Scientist: The target is a TNase-like domain-containing protein from Moraxella.

Target sequence: MQSNPSDDTNAITCRIVGISDGDTATCLDKQNQQLKIRFAQIDAPEKGQDFGQAAKKQLSELIFDKQVALAVHDKDRYGRTVAEVFVDGKNVNKLMVATGYAWAYRAYMTDSDYLLLETQAKSQGIGLWSAPNPIYPEDYRKAKKTN

Starting minibinder: QILADLDISMSPGEVVRRVVLQWVRTGDGPEVLREFREFIERRAAALPSSDNEKLRRRVESLSRIFLQ

Predicted complex (target, then binder):
């Protein structure tokens, strides 16, 4: 039960200075170094996809110019910090799903709360789910590459 | 009041979005939930429909998920 020393070594605080889309942001650490953040366990609509600008706006309203805490899961092959992002103890990744602006990313999902939140957003017809048959971002990316 | 802008005619999605936004902005989860509960009682009285109970459960579920 004494595994928690590593939790502090994975905790990073930084200030959000840019929002790229609904699952990608940039923050500055205490040394003013930029961290590129990929939001763990979620997939938001792509920039050119339906609801892409709405997802970006939702994330911005939640976190832009705020100090956040990162629970780091990994660093991806592009050098992005893959993390769950917290404002005042609230998990923003989960809030993006809960408000209907991101999907649970099933391929990488380890926390079943994400699926529960997605299911509830879908049943309420909110955000993405206000449209019939929203296109999963991975499928949008594949279709765009083929055309 | 934190949730003064909620209107009984708002869609369930807009209600959830505003509740979540104020929860993050104020950090006062108990007061947001108390005001939401007052709002949903007024909405149920004015617009008796099945989506009132779904909306109530949605917001209550969010509070349980974030009580860690």
């Amino acid at each position: 039960m004494q595994s928690n020393p590593s939790d502090d070594t994975n905790a990073i605080t930084c200030r959000i200075v840019g929002i790229s889309d609904g699952d990608t942001a940039t923050c500055l650490d205490k040394q003013n170094q930029q961290l590129k953040i990929r939001f763990a366990q979620i997939d938001a609509p792509e920039k050119g996809q339906d609801f892409g600008q709405a997802a970006k706006k939702q994330l911005s309203e939640l976190i832009f110019d705020k100090q956040v805490a990162l629970a780091v899961h990994d660093k991806d092959r592009y050098g992005r910090t893959v993390a769950e992002v917290f404002v005042d103890g609230k998990n923003v990744n989960k809030l993006m799903v809960a408000t209907g602006y991101a999907w649970a990313y099933r391929a990488y999902m380890t926390d079943s709360d994400y699926l529960l939140l997605e299911t509830q957003a879908k049943s309420q017809g909110i955000g993405l789910w206000s449209a019939p048959n929203p296109i999963y971002p991975e499928d949008y990316r594949k279709a765009k590459k083929t055309n | 009041q934190i949730l003064a802008d909620l209107d009984i005619s708002m869609s369930p999605g807009e209600v959830v979005r505003r509740v979540v936004l104020q929860w993050v902005r104020t950090g006062d989860g108990p007061e947001v939930l108390r005001e939401f509960r007052e709002f949903i009682e007024r909405r149920a009285a004015a617009l008796p429909s099945s989506d009132n109970e779904k909306l109530r459960r949605r917001v209550e579920s969010l509070s349980r998920i974030f009580l860690q």

All structures and changes in binding here are predictions, not measurements.

What does I65L do in the binder's third helix?

Colleague: It scores above the starting design and is kept. Isoleucine rests against target L117, whereas leucine has no consistent partner in this model, so the contacts don't explain the gain.

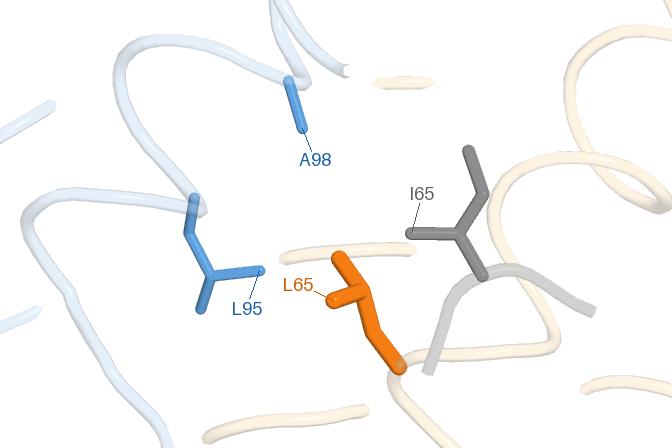
I65L near target L95 and A98, with the old binder overlaid on the new pose, the old side chain gray, the new one orange and target residues blue. Throughout, dashed lines are the polar contacts of just the one model drawn; the text counts only contacts that most of the models share.

Scientist: And R17S, in the first helix?

Colleague: Computed binding goes down sharply. R17 lies against target Q58 and forms a salt bridge with target E61; with serine, the binder cannot be placed reliably. Serine has neither arginine's reach nor its charge, which probably accounts for the loss.

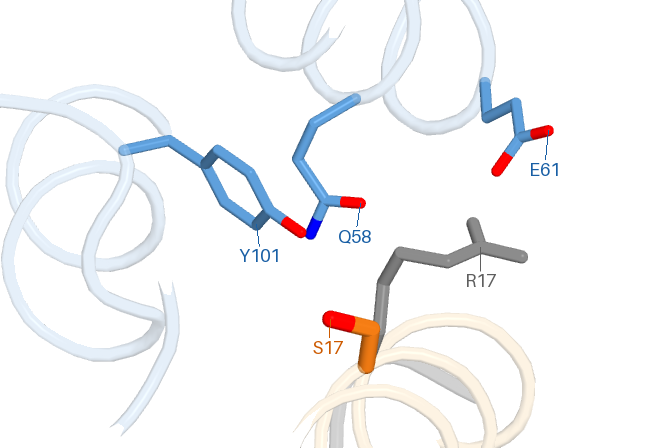
R17S with target Q58, E61 and Y101.

Scientist: What about V20A, one turn along?

Colleague: It scores below the best design so far. Valine sits against target L95 and T99, and the alanine variant has no dependable pose. Removing two methyl groups may leave a gap in this design.

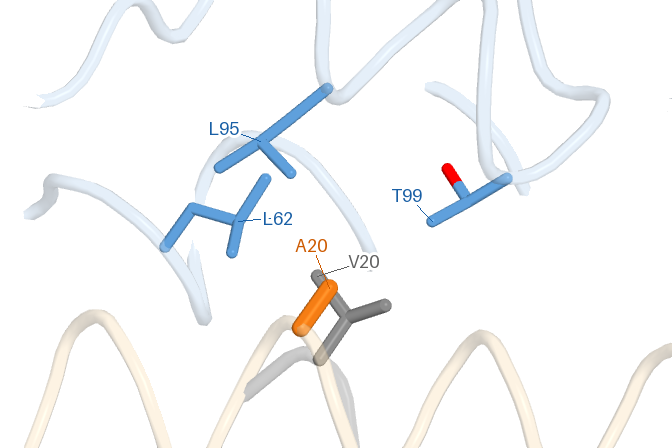
V20A beside target L62, L95 and T99.

Scientist: How does R58V fare in the third helix?

Colleague: It is predicted to be tolerated, with no real change, so arginine stays. R58 hydrogen-bonds to the backbone of target A98 and lies along target Q120, Q124 and I126. Valine retains only Q124. Elsewhere, binder L65 gains target K94 while binder V24 loses target K90. Arginine's extra contacts seem to bring little net benefit.

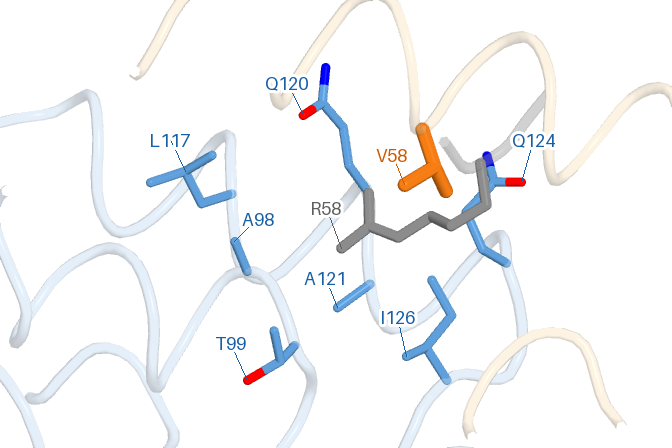
R58V among target A98, Q120, Q124 and I126.

Scientist: Suppose R17E comes together with L62I in the third helix?

Colleague: R17E/L62I is predicted to be severely damaging. Beforehand, binder R17 meets target Q58 and E61, and binder L62 touches target A98; afterwards, the pose is uncertain. Glutamate could repel E61, consistent with the serine result, but the share due to L62I is unknown.

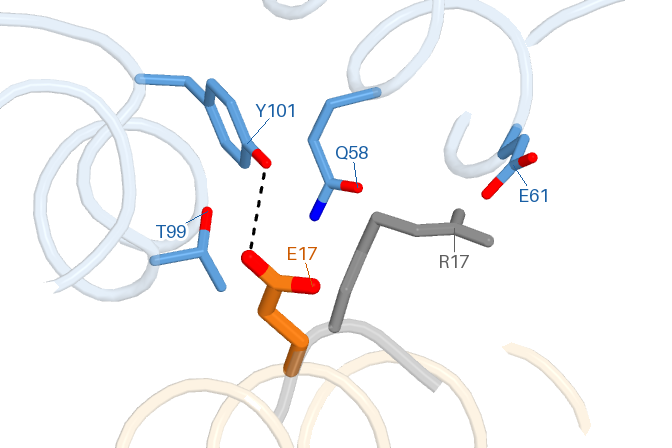
R17E with target Q58, E61 and Y101.

Scientist: What happens with V16H in the first helix?

Colleague: It scores far below the best design so far. Valine only grazes target I126, yet histidine leaves no trustworthy model of the complex. Perhaps there is too little room for a larger, more polar ring.

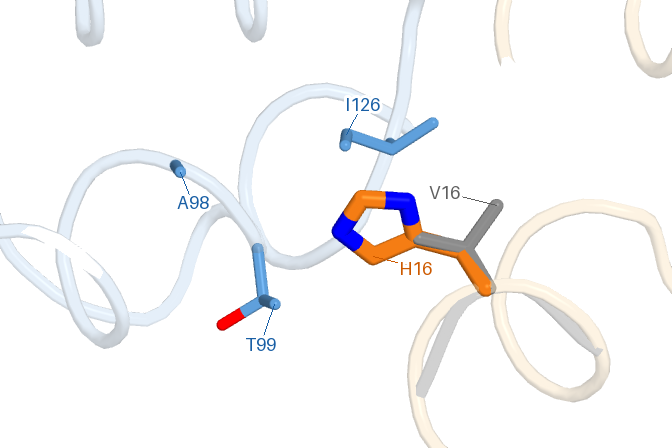
V16H overlaid on the earlier design's pose, near target A98, T99 and I126.

Scientist: Back at position 58, what does R58S do?

Colleague: Computed binding goes up, and the substitution joins I65L. Serine trades arginine's contacts for a hydrogen bond to target Q124, while binder S61 comes to rest against target Q120. A small side chain may let the helix settle more comfortably than arginine or branched valine does.

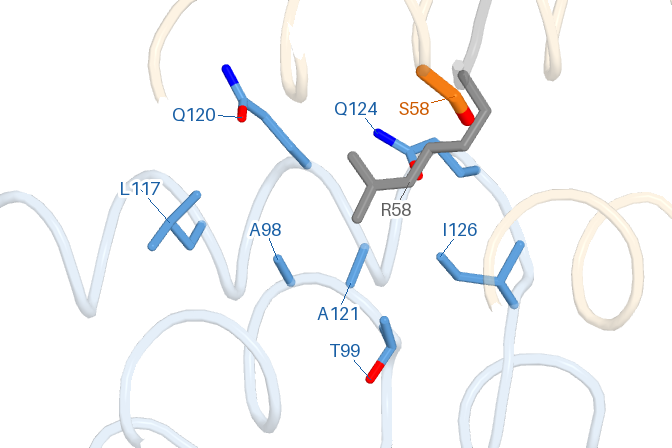
R58S among target A98, Q120, Q124 and I126.

Scientist: And K54E, a turn earlier?

Colleague: That is predicted to be highly damaging. Both side chains lean on target Q124, so the contacts offer no explanation. The charge reversal is a possible cause.

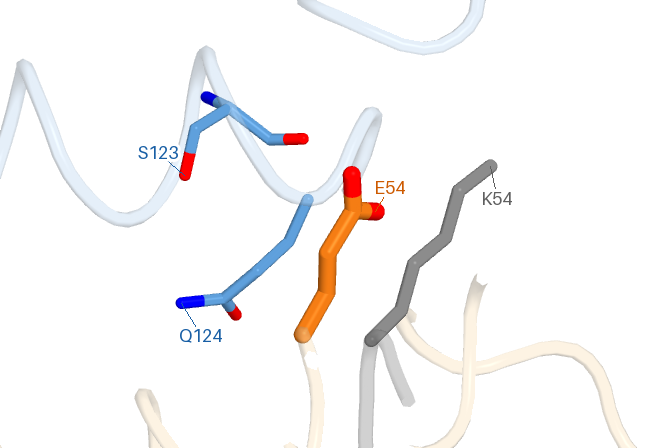
K54E beside target S123 and Q124.

Scientist: How about R57E/R64F, both in the third helix?

Colleague: The pair scores above the best design so far, and both are carried forward. R57 merely brushes target S123 and Q124, whereas glutamate hydrogen-bonds to S123. R64 hardly reaches target L116 and Q120, whereas phenylalanine settles against target D113 and L116, offering that leucine a nonpolar face. Either substitution, or both, could supply the gain.

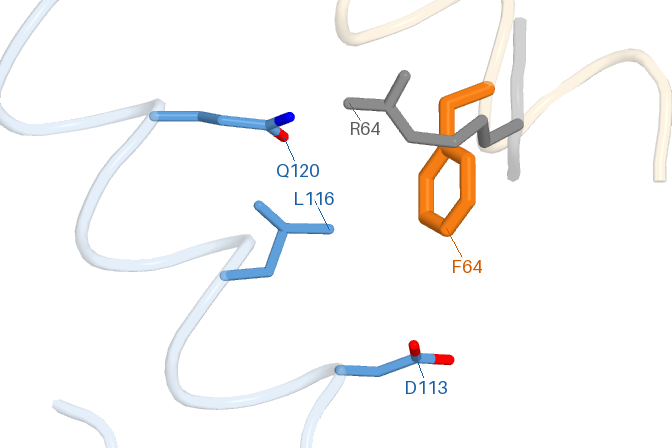
R64F with target D113, L116 and Q120.

Scientist: What comes of V24N/L65A, in the first and third helices?

Colleague: Computed binding goes down steeply. In the best design so far, V24 nestles against target L62 and K90, and L65 now meets target L117. The variant finds no convincing pose. Polar asparagine and short alanine could each weaken nonpolar packing, and this trial cannot separate them.

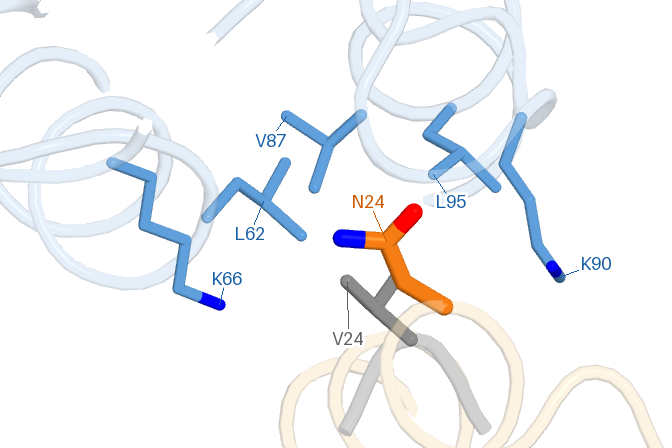
V24N among target L62, K66, V87 and K90.

Scientist: What does V16I do?

Colleague: It scores below the valine version. V16 now sits against target I126, as does isoleucine, but the hydrogen bonds from binder E57 to target S123 and binder S58 to target Q124 disappear. The extra carbon may nudge the third helix out of place.

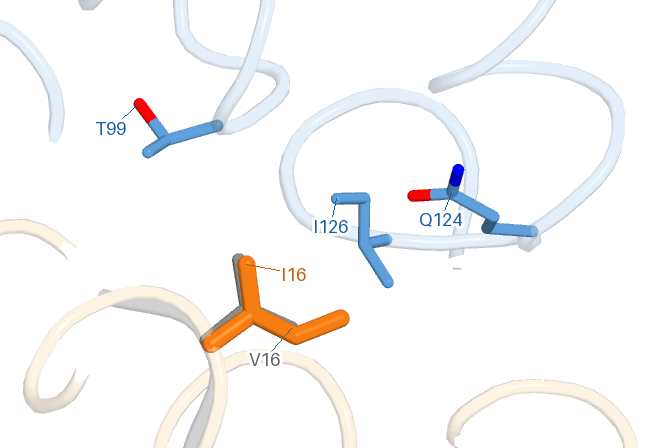
V16I near target T99, Q124 and I126.

Scientist: And G13M, a turn earlier in the first helix?

Colleague: It is predicted to be very damaging. Glycine just skims target I126, and with methionine the binder's placement becomes unreliable. This spot probably lacks space for a long side chain.

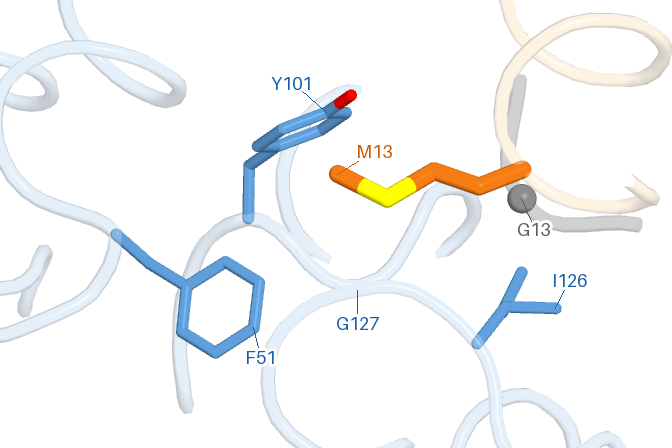
G13M with target F51, Y101, I126 and G127.

Scientist: Where does V16Q/L65I land?

Colleague: It scores far below the best design so far. Position 16 exchanges its contact with target I126 for a hydrogen bond to the backbone of target A98. Isoleucine keeps target L117 and adds target L95, but binder S58 loses its bond to target Q124. Earlier trials favor valine at 16 and leucine at 65, so both substitutions may contribute despite the new contacts.

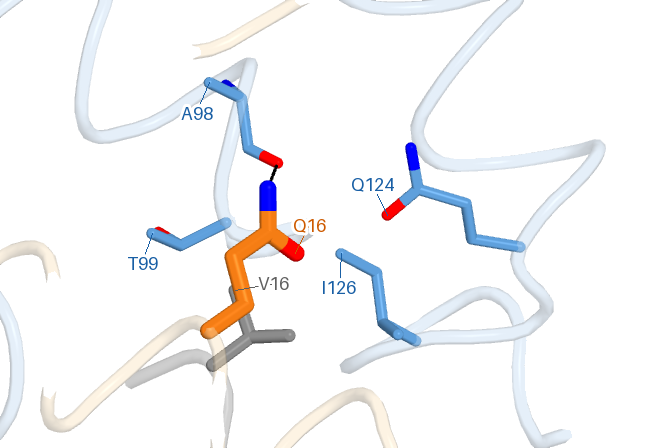
V16Q near target A98, T99, Q124 and I126.

Scientist: What is the effect of E57V?

Colleague: Computed binding goes down a long way. Valine touches target Q124 but cannot make glutamate's hydrogen bond to target S123. That suggests the bond or the charge matters, although it doesn't show how much R64F contributes to the earlier gain.

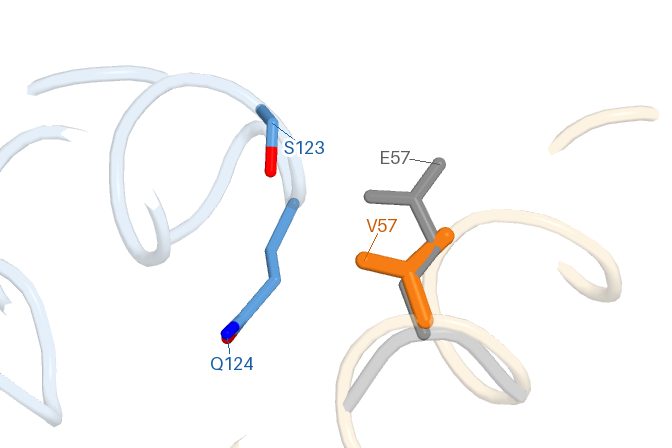
E57V beside target S123 and Q124.

Scientist: How does W23Y do in the first helix?

Colleague: It is predicted to be advantageous and is retained. Both rings lie against target K90 and L95, while binder L65 picks up target K94. The smaller ring may allow a snugger fit nearby.

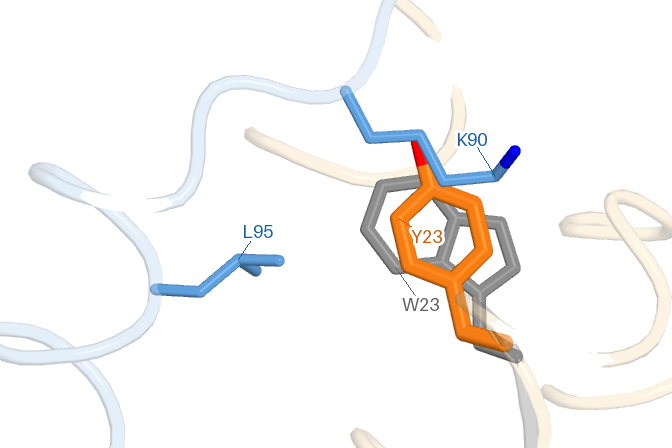
W23Y with target K90 and L95.

Scientist: And S58A?

Colleague: It scores about level with the best design so far, and serine stays. Alanine loses the hydrogen bond to target Q124 and makes only glancing contact there. Serine's advantage over arginine therefore seems to come more from its size than from that bond.

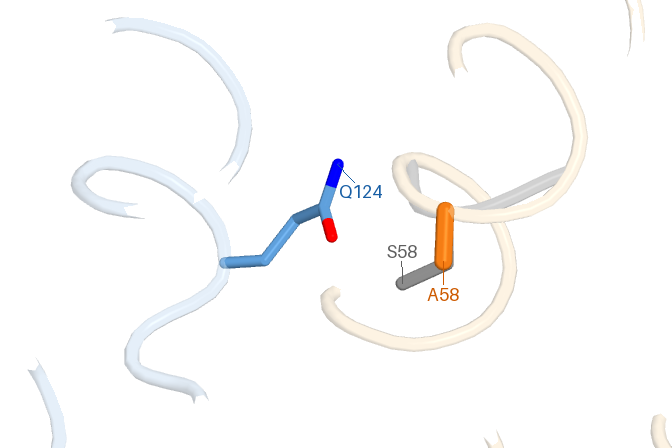
S58A beside target Q124.

Scientist: What about V20A/L21V, neighbors in the first helix?

Colleague: Computed binding goes up, and both are kept. V20 rests on target L95 and T99, and L21 on target E61; their replacements only brush those residues and target Q58 and L62. Meanwhile, binder R17 gains target Y101 and binder V24 gains target K66 and V87, though binder F64 loses target L116.

Shrinking both neighbors may let the helix sit closer. V20A alone is predicted to be damaging in the earlier design, so the difference could come from L21V, the intervening substitutions, or both.

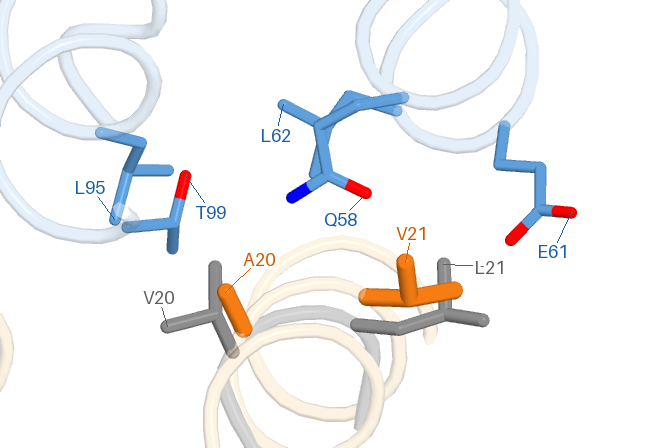
V20A/L21V with target Q58, E61, L62, L95 and T99.

Scientist: Which design is best overall?

Colleague: The one carrying V20A/L21V/W23Y/R57E/R58S/R64F/I65L, which scores far above the start and has a confidently predicted interface.

Its sequence: QILADLDISMSPGEVVRRVAVQYVRTGDGPEVLREFREFIERRAAALPSSDNEKLRESVESLSFLFLQ

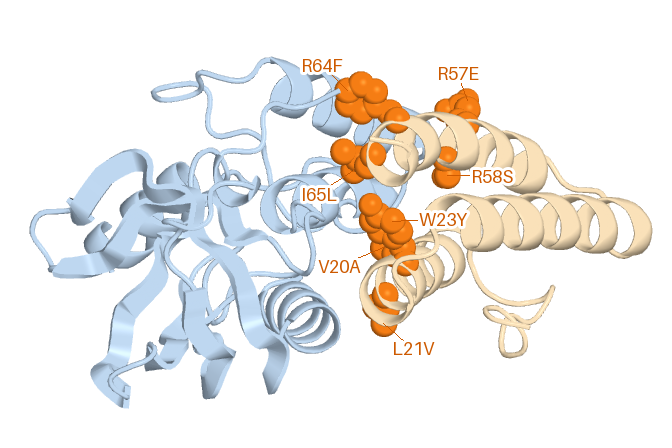
The whole final complex, with the target pale blue, the binder pale orange and side chains that differ from the start as orange spheres.

Scientist: So what does this target want from a binder?

Colleague: On the first helix, the predictions favor arginine at 17, pairing with target E61 and contacting target Q58 and Y101. Around it, they favor valine at 16 against target T99 and I126, tyrosine at 23 against target K90 and L95, and valine at 24 by target L62 and V87. Smaller residues at 20 and 21 are supported only as a pair.

On the third helix, they favor lysine at 54 and a small residue at 58 beside target Q124, glutamate at 57 for target S123, and leucine at 65 against target K94, L95 and L117. Binder S61 meets target Q120 and Q124 but is never varied, and binder F64, against target D113, is supported only alongside R57E.

They argue against removing the positive charge at 17, reversing it at 54, putting valine at 57, adding bulk at 13 or 16, or combining a polar 24 with a shortened 65. Overall, they seem to reward side chains that let both helices fit, even at the cost of some individual contacts.